Side-chain changes in a minibinder against a pilus assembly protein

The target was a pilus assembly protein from Verrucomicrobiae.

Target sequence: MTVTVDINVLLDVFQQRQPHYAASAQVLSLVASGKLTPVCPAHGLTTLYYLVRKHAAKADAEVAMDRVLAYFRVGNLDAAGWQRARLLAMDDFEDAAVATVAATSGSVFVITRNLADYFQSPVPGITPAEFLSQHASVL

Starting binder sequence: QRSEEDNYSPELLLTAIAFLSSDEEIDAAFRENGIAYDGDINSAGFYSPEEMRRVFRAAQELKRRRRQ

Computed backbone of the complex, before any changes:
């Protein structure tokens, strides 16, 4: 199963954000054990590095980046991909870009805590907790 | 944080270590606790909850030292 993971789910783990940590970490457990084919949007990687460094240290951001690059496929958009994202009927453009990465990668879900932004997405959003409830036992 | 980690499964603790710690910090955390580690983070089922809590605490301390 291919899934695209919103960077906020990654940040839940790297910054130990409560109350979201346990569900997001269990999703990453499925990634680490090879049960999922995970995709990280390329445009989220620099944001991930920035936020981890800002709230911790450079060394923490370096470890986080190394781990994401070791476990995740990186989903890129070319100019046509960015144009497709701009044409989506989604209110948030960054989420439209994530949805386009998900569509291009063949992801069946965008794993995200912000379901409302994905109501109009071509790839359905699902929370970490709901993903685990519906799919973890079948994987 | 101590009370929260008491309720986490060995798999959840090991996954947190795998994403938050460098390879060197992971090796050191297992070594400091006298717990054998084969280099495969997916071996979480071989460790008791208490063993994983000790390793997690050691890894968190090593992570804290990287900021000094």
């Amino acid at each position: 199963m291919t899934v695209t993971v919103d960077i906020n789910v990654l940040l839940d783990v790297f910054q130990q954000r409560q109350p979201h940590y346990a569900a997001s970490a269990q999703v990453l457990s499925l990634v680490a054990s090879g049960k999922l084919t995970p995709v990280c949007p390329a445009h989220g990687l620099t944001t991930l590095y920035y936020l981890v460094r800002k709230h911790a240290a450079k060394a923490d951001a370096e470890v986080a980046m190394d781990r994401v690059l070791a476990y995740f496929r990186v989903g890129n958009l070319d100019a046509a991909g960015w144009q497709r994202a701009r044409l989506l009927a989604m209110d948030d453009f960054e989420d439209a870009a994530v949805a386009t990465v998900a569509a291009t990668s063949g992801s069946v879900f965008v794993i995200t805590r912000n379901l409302a932004d994905y109501f109009q997405s071509p790839v359905p959003g699902i929370t970490p907790a709901e993903f685990l409830s519906q799919h973890a036992s079948v994987l | 944080q101590r009370s929260e980690e008491d309720n986490y499964s060995p798999e959840l603790l090991l996954t947190a270590i795998a994403f938050l710690s460098s390879d060197e910090e992971i090796d050191a955390a297992f070594r400091e606790n006298g717990i054998a580690y084969d280099g495969d983070i997916n071996s979480a089922g071989f460790y008791s909850p208490e063993e994983m809590r000790r390793v997690f605490r050691a890894a968190q301390e090593l992570k804290r030292r990287r900021r000094q």

All structures and effects on binding were computed rather than measured, each outcome reflecting a prediction of the interface.

The first candidate, S21N, was predicted to bind about as well as the starting design, which remained the parent sequence. In the loop after the binder's first helix, serine and asparagine both formed a backbone hydrogen bond to target Arg67, which may explain the tolerance. Binder Phe19 lost its contact with that arginine at no evident cost.

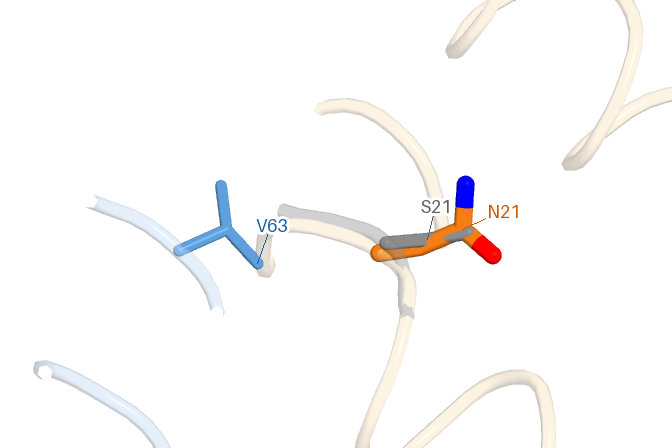
S21N near target Val63, with the old side chain gray, the new one orange and target residues blue. Throughout, dashed lines are the polar contacts of just the one model drawn; the discussion ignores those that don't recur across predictions.

When T15V and L20W were made in the first helix, predicted binding went down. Binder Thr15 had rested on target Leu28 and Ser29, and binder Leu20 on target Phe14 and Gln16. The candidate could not be placed reliably, so crowding by tryptophan and loss of the threonine hydroxyl both remained conjectures.

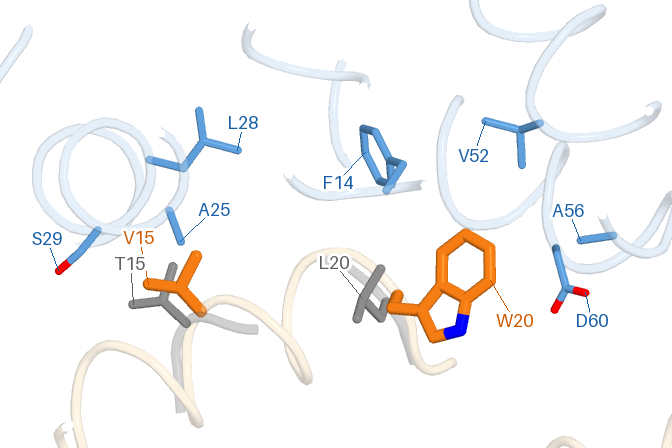
T15V and L20W, with target residues including Phe14, Leu28 and Ser29.

The pair F19L and R67S weakened predicted affinity. Binder Phe19, in the first helix, had lain against target Phe14, Leu28, Arg67 and Tyr71. The binder's own Arg67, in the fourth helix, had touched target Ala56 and formed a salt bridge with target Asp60. Both replacements were smaller, but no dependable complex emerged to show which mattered.

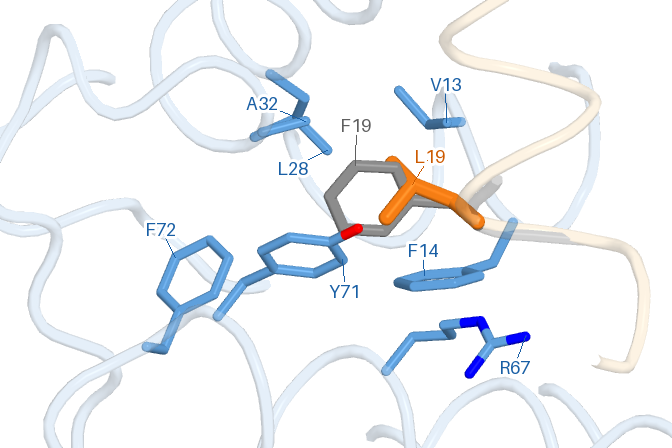
F19L among target Phe14, Leu28, Arg67 and Tyr71.

D23R rendered the binder less potent in the prediction. Binder Asp23, in the second helix, had formed a salt bridge with target Arg67. The new binding arrangement was uncertain, but the charge reversal plausibly turned an attraction into repulsion between arginines.

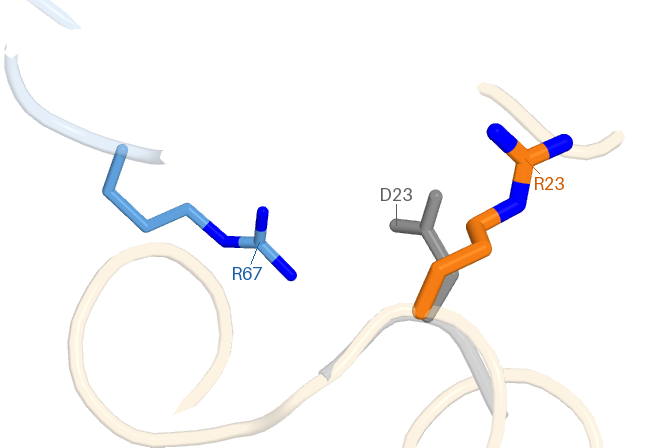
D23R beside target Arg67.

With Y8R, L12E and F56Q, computed binding fell. Tyr8, in the binder's opening loop, had leaned on target Tyr21, and Leu12, in its first helix, on target Ala25 and Gln26. Phe56, in its fourth helix, had only grazed target Gln16. Placing charges at packing positions may have been costly, although the candidate had no trustworthy pose to confirm this.

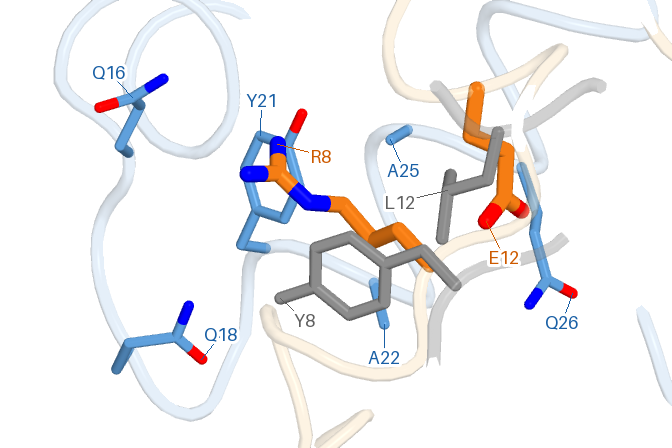
Y8R and L12E laid onto the earlier design's pose, near target Tyr21, Ala25 and Gln26.

Combining E4D, F19H and I26Q lowered expected affinity. Binder Glu4, in the opening loop, and Ile26, in the second helix, had made marginal contact with target Gln18 and Arg67, respectively. Suspicion therefore fell on the polar histidine in Phe19's largely hydrophobic site, but the changes were not separated and the binder's placement was unresolved.

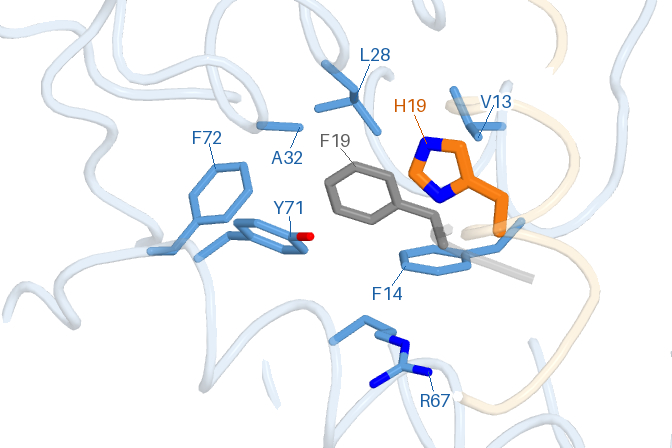
F19H laid onto the earlier design's pose, among target Phe14, Leu28 and Tyr71.

F19L with S21A made for a weaker predicted binder than the parent sequence. Again no reliable pose was found. Alanine could in principle preserve binder Ser21's backbone bond to target Arg67, so losing the aromatic ring seemed the likelier cause.

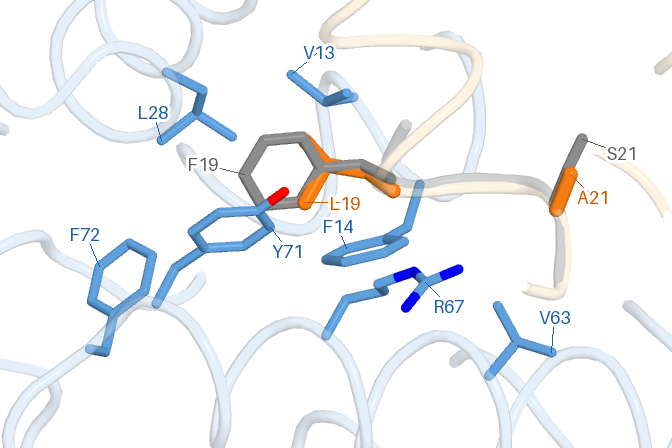
F19L and S21A, with target Phe14, Leu28, Arg67 and Tyr71.

When E4K was made, modelled binding stayed about level, and the change was not kept. Binder Glu4 had merely brushed target Gln18, and lysine found no lasting partner. Charge appeared to matter little at this peripheral loop position.

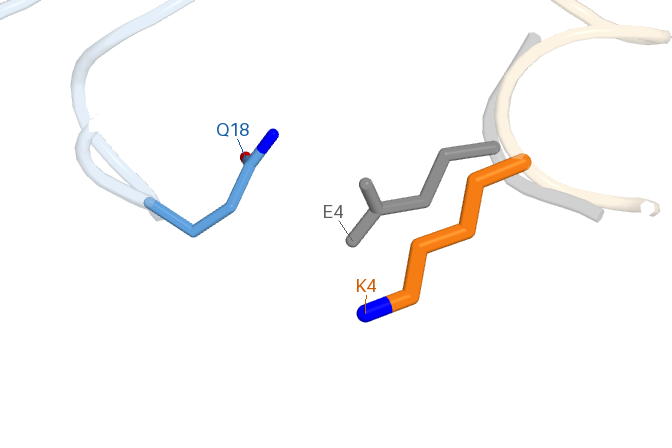
E4K near target Gln18.

Together, A18I and R67N greatly improved predicted affinity, and this candidate became the parent sequence. In the first helix, binder Ile18 kept alanine's backbone hydrogen bond to target Arg67 and added packing against target Tyr71. Binder Asn67 replaced the salt bridge to target Asp60 with a hydrogen bond, and touched target Ala57 instead of Ala56. Ile41, in the binder's third helix, also gained contact with target Ser33. Covering an aromatic ring with a larger hydrophobic group offered a reasonable explanation, though neither change was tested alone.

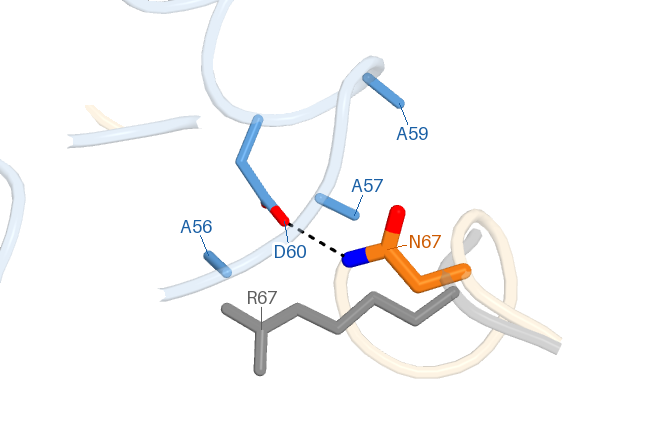
R67N with target Ala56, Ala57, Ala59 and Asp60.

A16I rendered the binder more potent in the prediction and was carried forward. Alanine at this first-helix position had scarcely reached target Tyr21, whereas isoleucine settled against both Tyr21 and Ala25, apparently filling spare hydrophobic space. The binder's opening loop also engaged more fully: Glu5 gained packing and a hydrogen bond with target Tyr21, and binder Tyr8 reached target Ala22. Binder Leu20 lost contact with target Gln16.

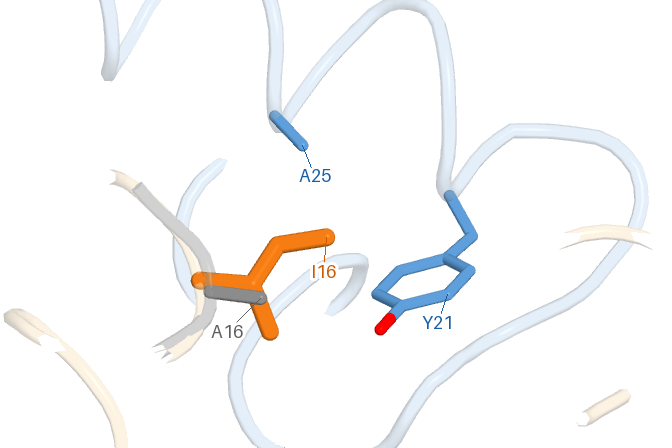
A16I beside target Tyr21 and Ala25.

With F19L and L20F, computed binding dropped sharply. Binder Leu19 retained target Phe14 and Leu28 but no longer reached target Arg67 or Tyr71, and binder Glu5 and Tyr8 parted from target Tyr21. Binder Phe20 spread over target Val13, Phe14 and Gln16, and binder Thr15 gained a hydrogen bond to target Ser29, without compensating. The pattern suggested that leucine could not span the surface covered by the ring of Phe19.

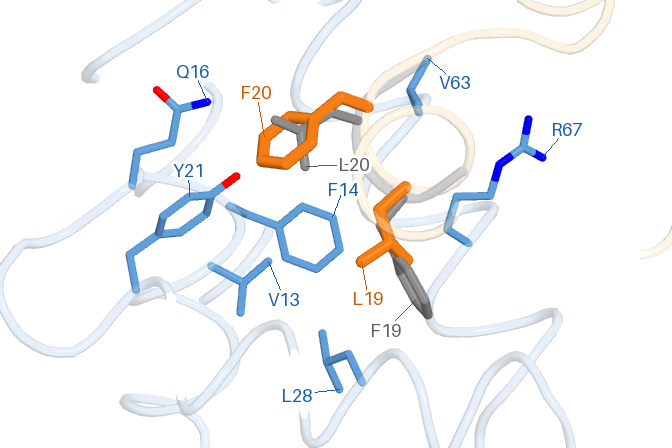
F19L and L20F, with target Val13, Phe14, Gln16, Leu28 and Arg67.

L20R left predicted affinity essentially as it was and was not adopted. Where binder Leu20 had touched target Phe14, arginine also reached target Val13 and Gln16 and hydrogen-bonded to target Tyr21. The added contacts brought no advantage, perhaps because partly burying a charge offset them.

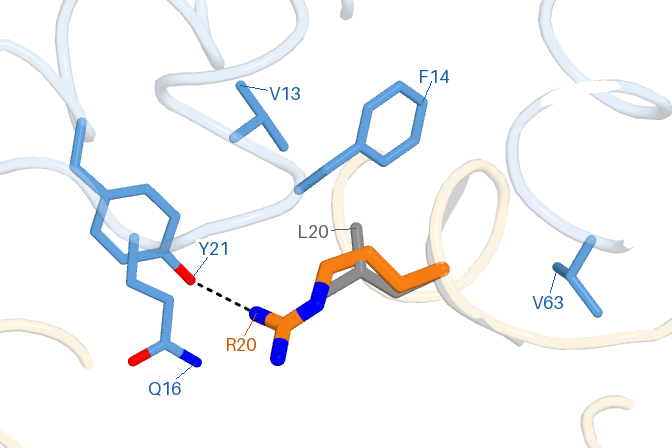
L20R among target Val13, Phe14, Gln16 and Tyr21.

T15P and D23Q produced a far less potent predicted binder. Binder Pro15 kept threonine's contacts and added target Ala25, while binder Gln23 reduced the salt bridge with target Arg67 to a hydrogen bond. Binder Leu12 and Phe19 gained contacts, but Glu5 and Tyr8 lost theirs with target Tyr21 and Ala22, respectively. Proline lacks the amide hydrogen that a helix uses, so distortion, the lost charge pair or both could have been responsible.

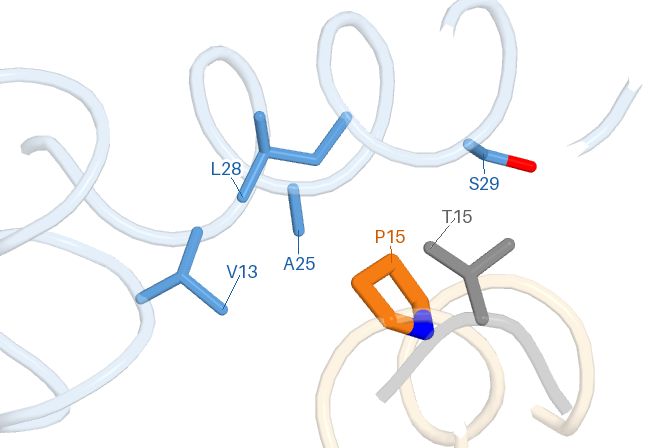
T15P with target Val13, Ala25, Leu28 and Ser29.

When E11L, S21N and K63R were made, predicted binding went up, and all three entered the parent sequence. In the first helix, binder Glu11 had only skirted target Ser29 and Ser33, whereas leucine rested against Ser29. Binder Asn21 kept the backbone bond to target Arg67. In the fourth helix, binder Arg63 gave up lysine's salt bridge to target Asp60 and lightly touched target Gln16. Since S21N had earlier been neutral, the leucine packing was a plausible contributor, but its share was not isolated.

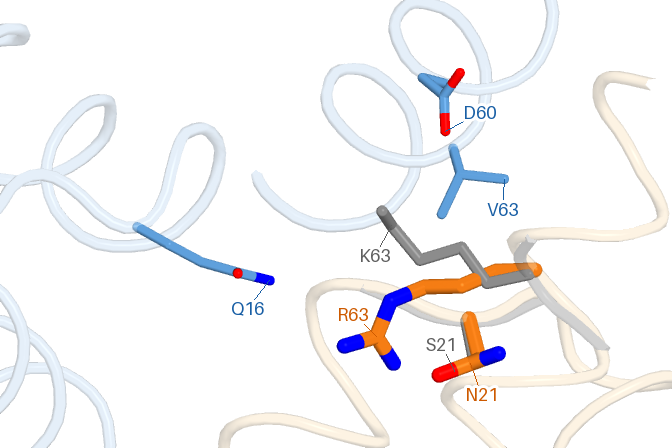
S21N and K63R, with target Gln16, Asp60 and Val63.

Pairing N21G with R66N weakened expected affinity. Binder Gly21 preserved the backbone bond to target Arg67. Binder Arg66, in the fourth helix, had lain against target Ala59 and formed a salt bridge with Asp60, and the shorter, neutral asparagine held neither. Binder Ile16 also lost target Tyr21. Both the missing charge pair and a more flexible loop may have contributed.

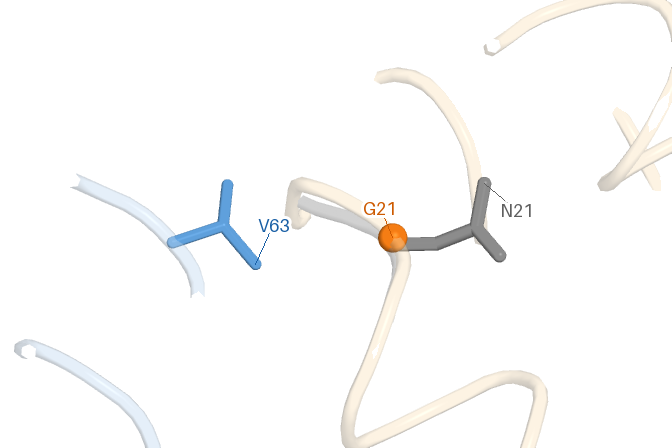
N21G near target Val63.

S22T and D27R left the binder about equally potent in the prediction, and neither was retained. At binder loop position 22, threonine, like serine, only skimmed target Val63 and Arg67. Position 27, in the second helix, had no persistent target contact with either charge. Binder Leu20 lost a contact with target Val13 that the parent sequence had by then acquired, with little apparent effect.

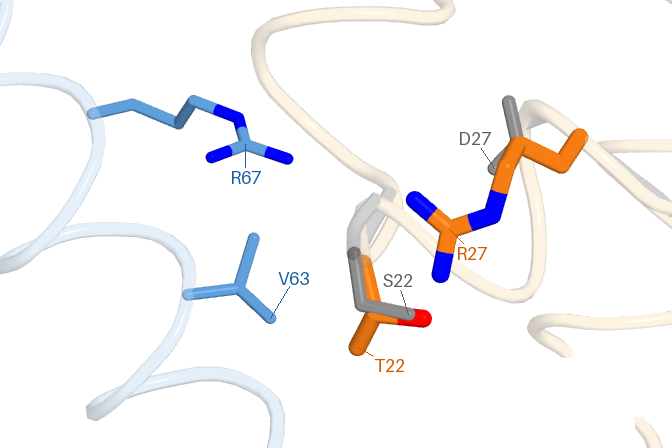
S22T and D27R, with target Val63 and Arg67.

With L12Q and N21I, modelled binding fell steeply. Binder Gln12 still touched target Gln26 but lost Ala25, while binder Ile21 kept the backbone bond to target Arg67. Binder Glu5 and Leu20 parted from target Tyr21 and Val13, respectively. A new hydrogen bond from binder Thr15 to target Ser29 and a salt bridge from binder Arg63 to target Asp60 did not make up the difference. A polar amide probably suited Ala25 poorly, although the branched isoleucine might also have strained the loop.

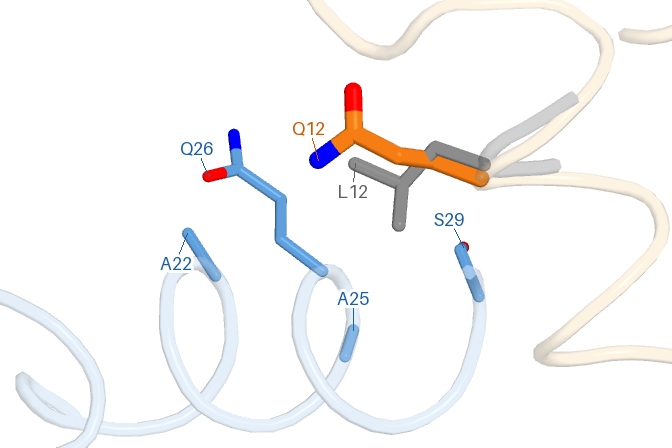
L12Q with target Ala22, Ala25, Gln26 and Ser29.

R63E greatly reduced predicted affinity. Arginine and glutamate at this binder position both made only glancing contact with target Gln16, so the local contacts did not explain the loss. Lysine and arginine here had each paired with target Asp60 in some structures, suggesting that glutamate was repelled. Farther away, binder Glu5 and Tyr8 released target Tyr21, while binder Ile18 gained packing against target Arg67.

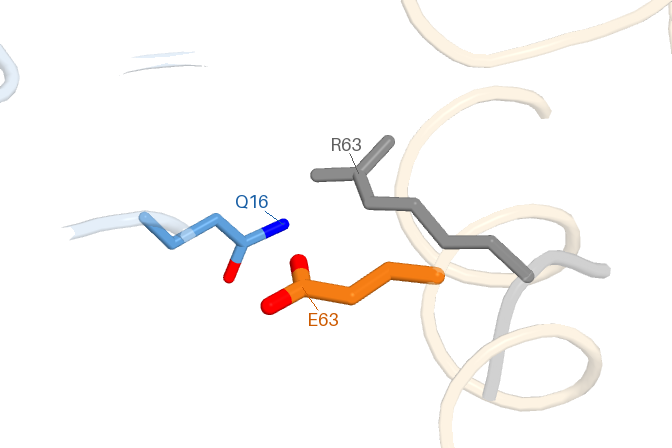
R63E near target Gln16, with the old binder laid onto the new pose.

L20F gave a binder predicted to be about as potent as the parent sequence, which was kept. Phenylalanine touched target Val13 and Phe14 just as leucine had, although binder Ile16 lost target Tyr21 and Ala25. This tolerance, albeit in a later background, pointed to F19L as the main liability when the two had been combined.

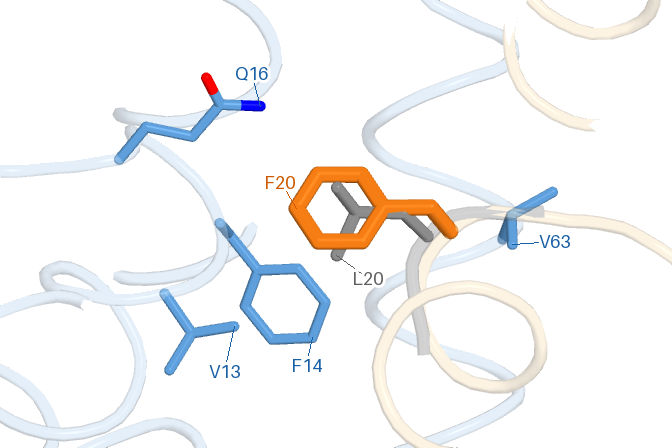
L20F with target Val13, Phe14, Gln16 and Val63.

The best design overall carried E11L, A16I, A18I, S21N, K63R and R67N. It had a confidently modelled interface and was predicted to bind far better than the starting design.

Final binder sequence: QRSEEDNYSPLLLLTIIIFLNSDEEIDAAFRENGIAYDGDINSAGFYSPEEMRRVFRAAQELRRRRNQ

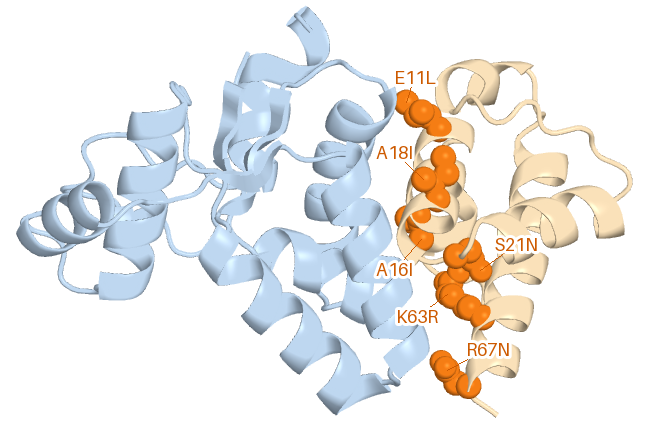
The whole final complex, with the target pale blue, the binder pale orange and side chains that differ from the start as orange spheres.

The predictions favored a hydrophobic face on the binder's first helix, laid across target Phe14, Tyr21, Ala25, Leu28 and Tyr71. Binder Phe19 appeared central, since every candidate replacing it fared worse, though always with other changes present. Isoleucine was preferred to alanine at binder position 16, while Leu11 and Ile18 arrived in favorable combinations and Leu12 and Thr15 were best left in place. Binder Glu5 and Tyr8 extended this surface around target Tyr21, and the Glu5 contact vanished in every steep decline.

Around that core, the predictions favored complementary polar groups on the binder: Asp23 opposite target Arg67, backbone hydrogen bonds to that arginine from positions 18 and 21, and Arg66 and Asn67 facing target Asp60, with a positive side chain at position 63. Binder position 20 accepted leucine, phenylalanine or arginine, and positions 4, 22 and 27 tolerated the changes E4K, S22T and D27R. The clearest things to avoid were charge reversals at binder positions 23 and 63. Combined changes also argued against proline in the first helix, polar residues at position 12 and smaller or more polar substitutes for Phe19.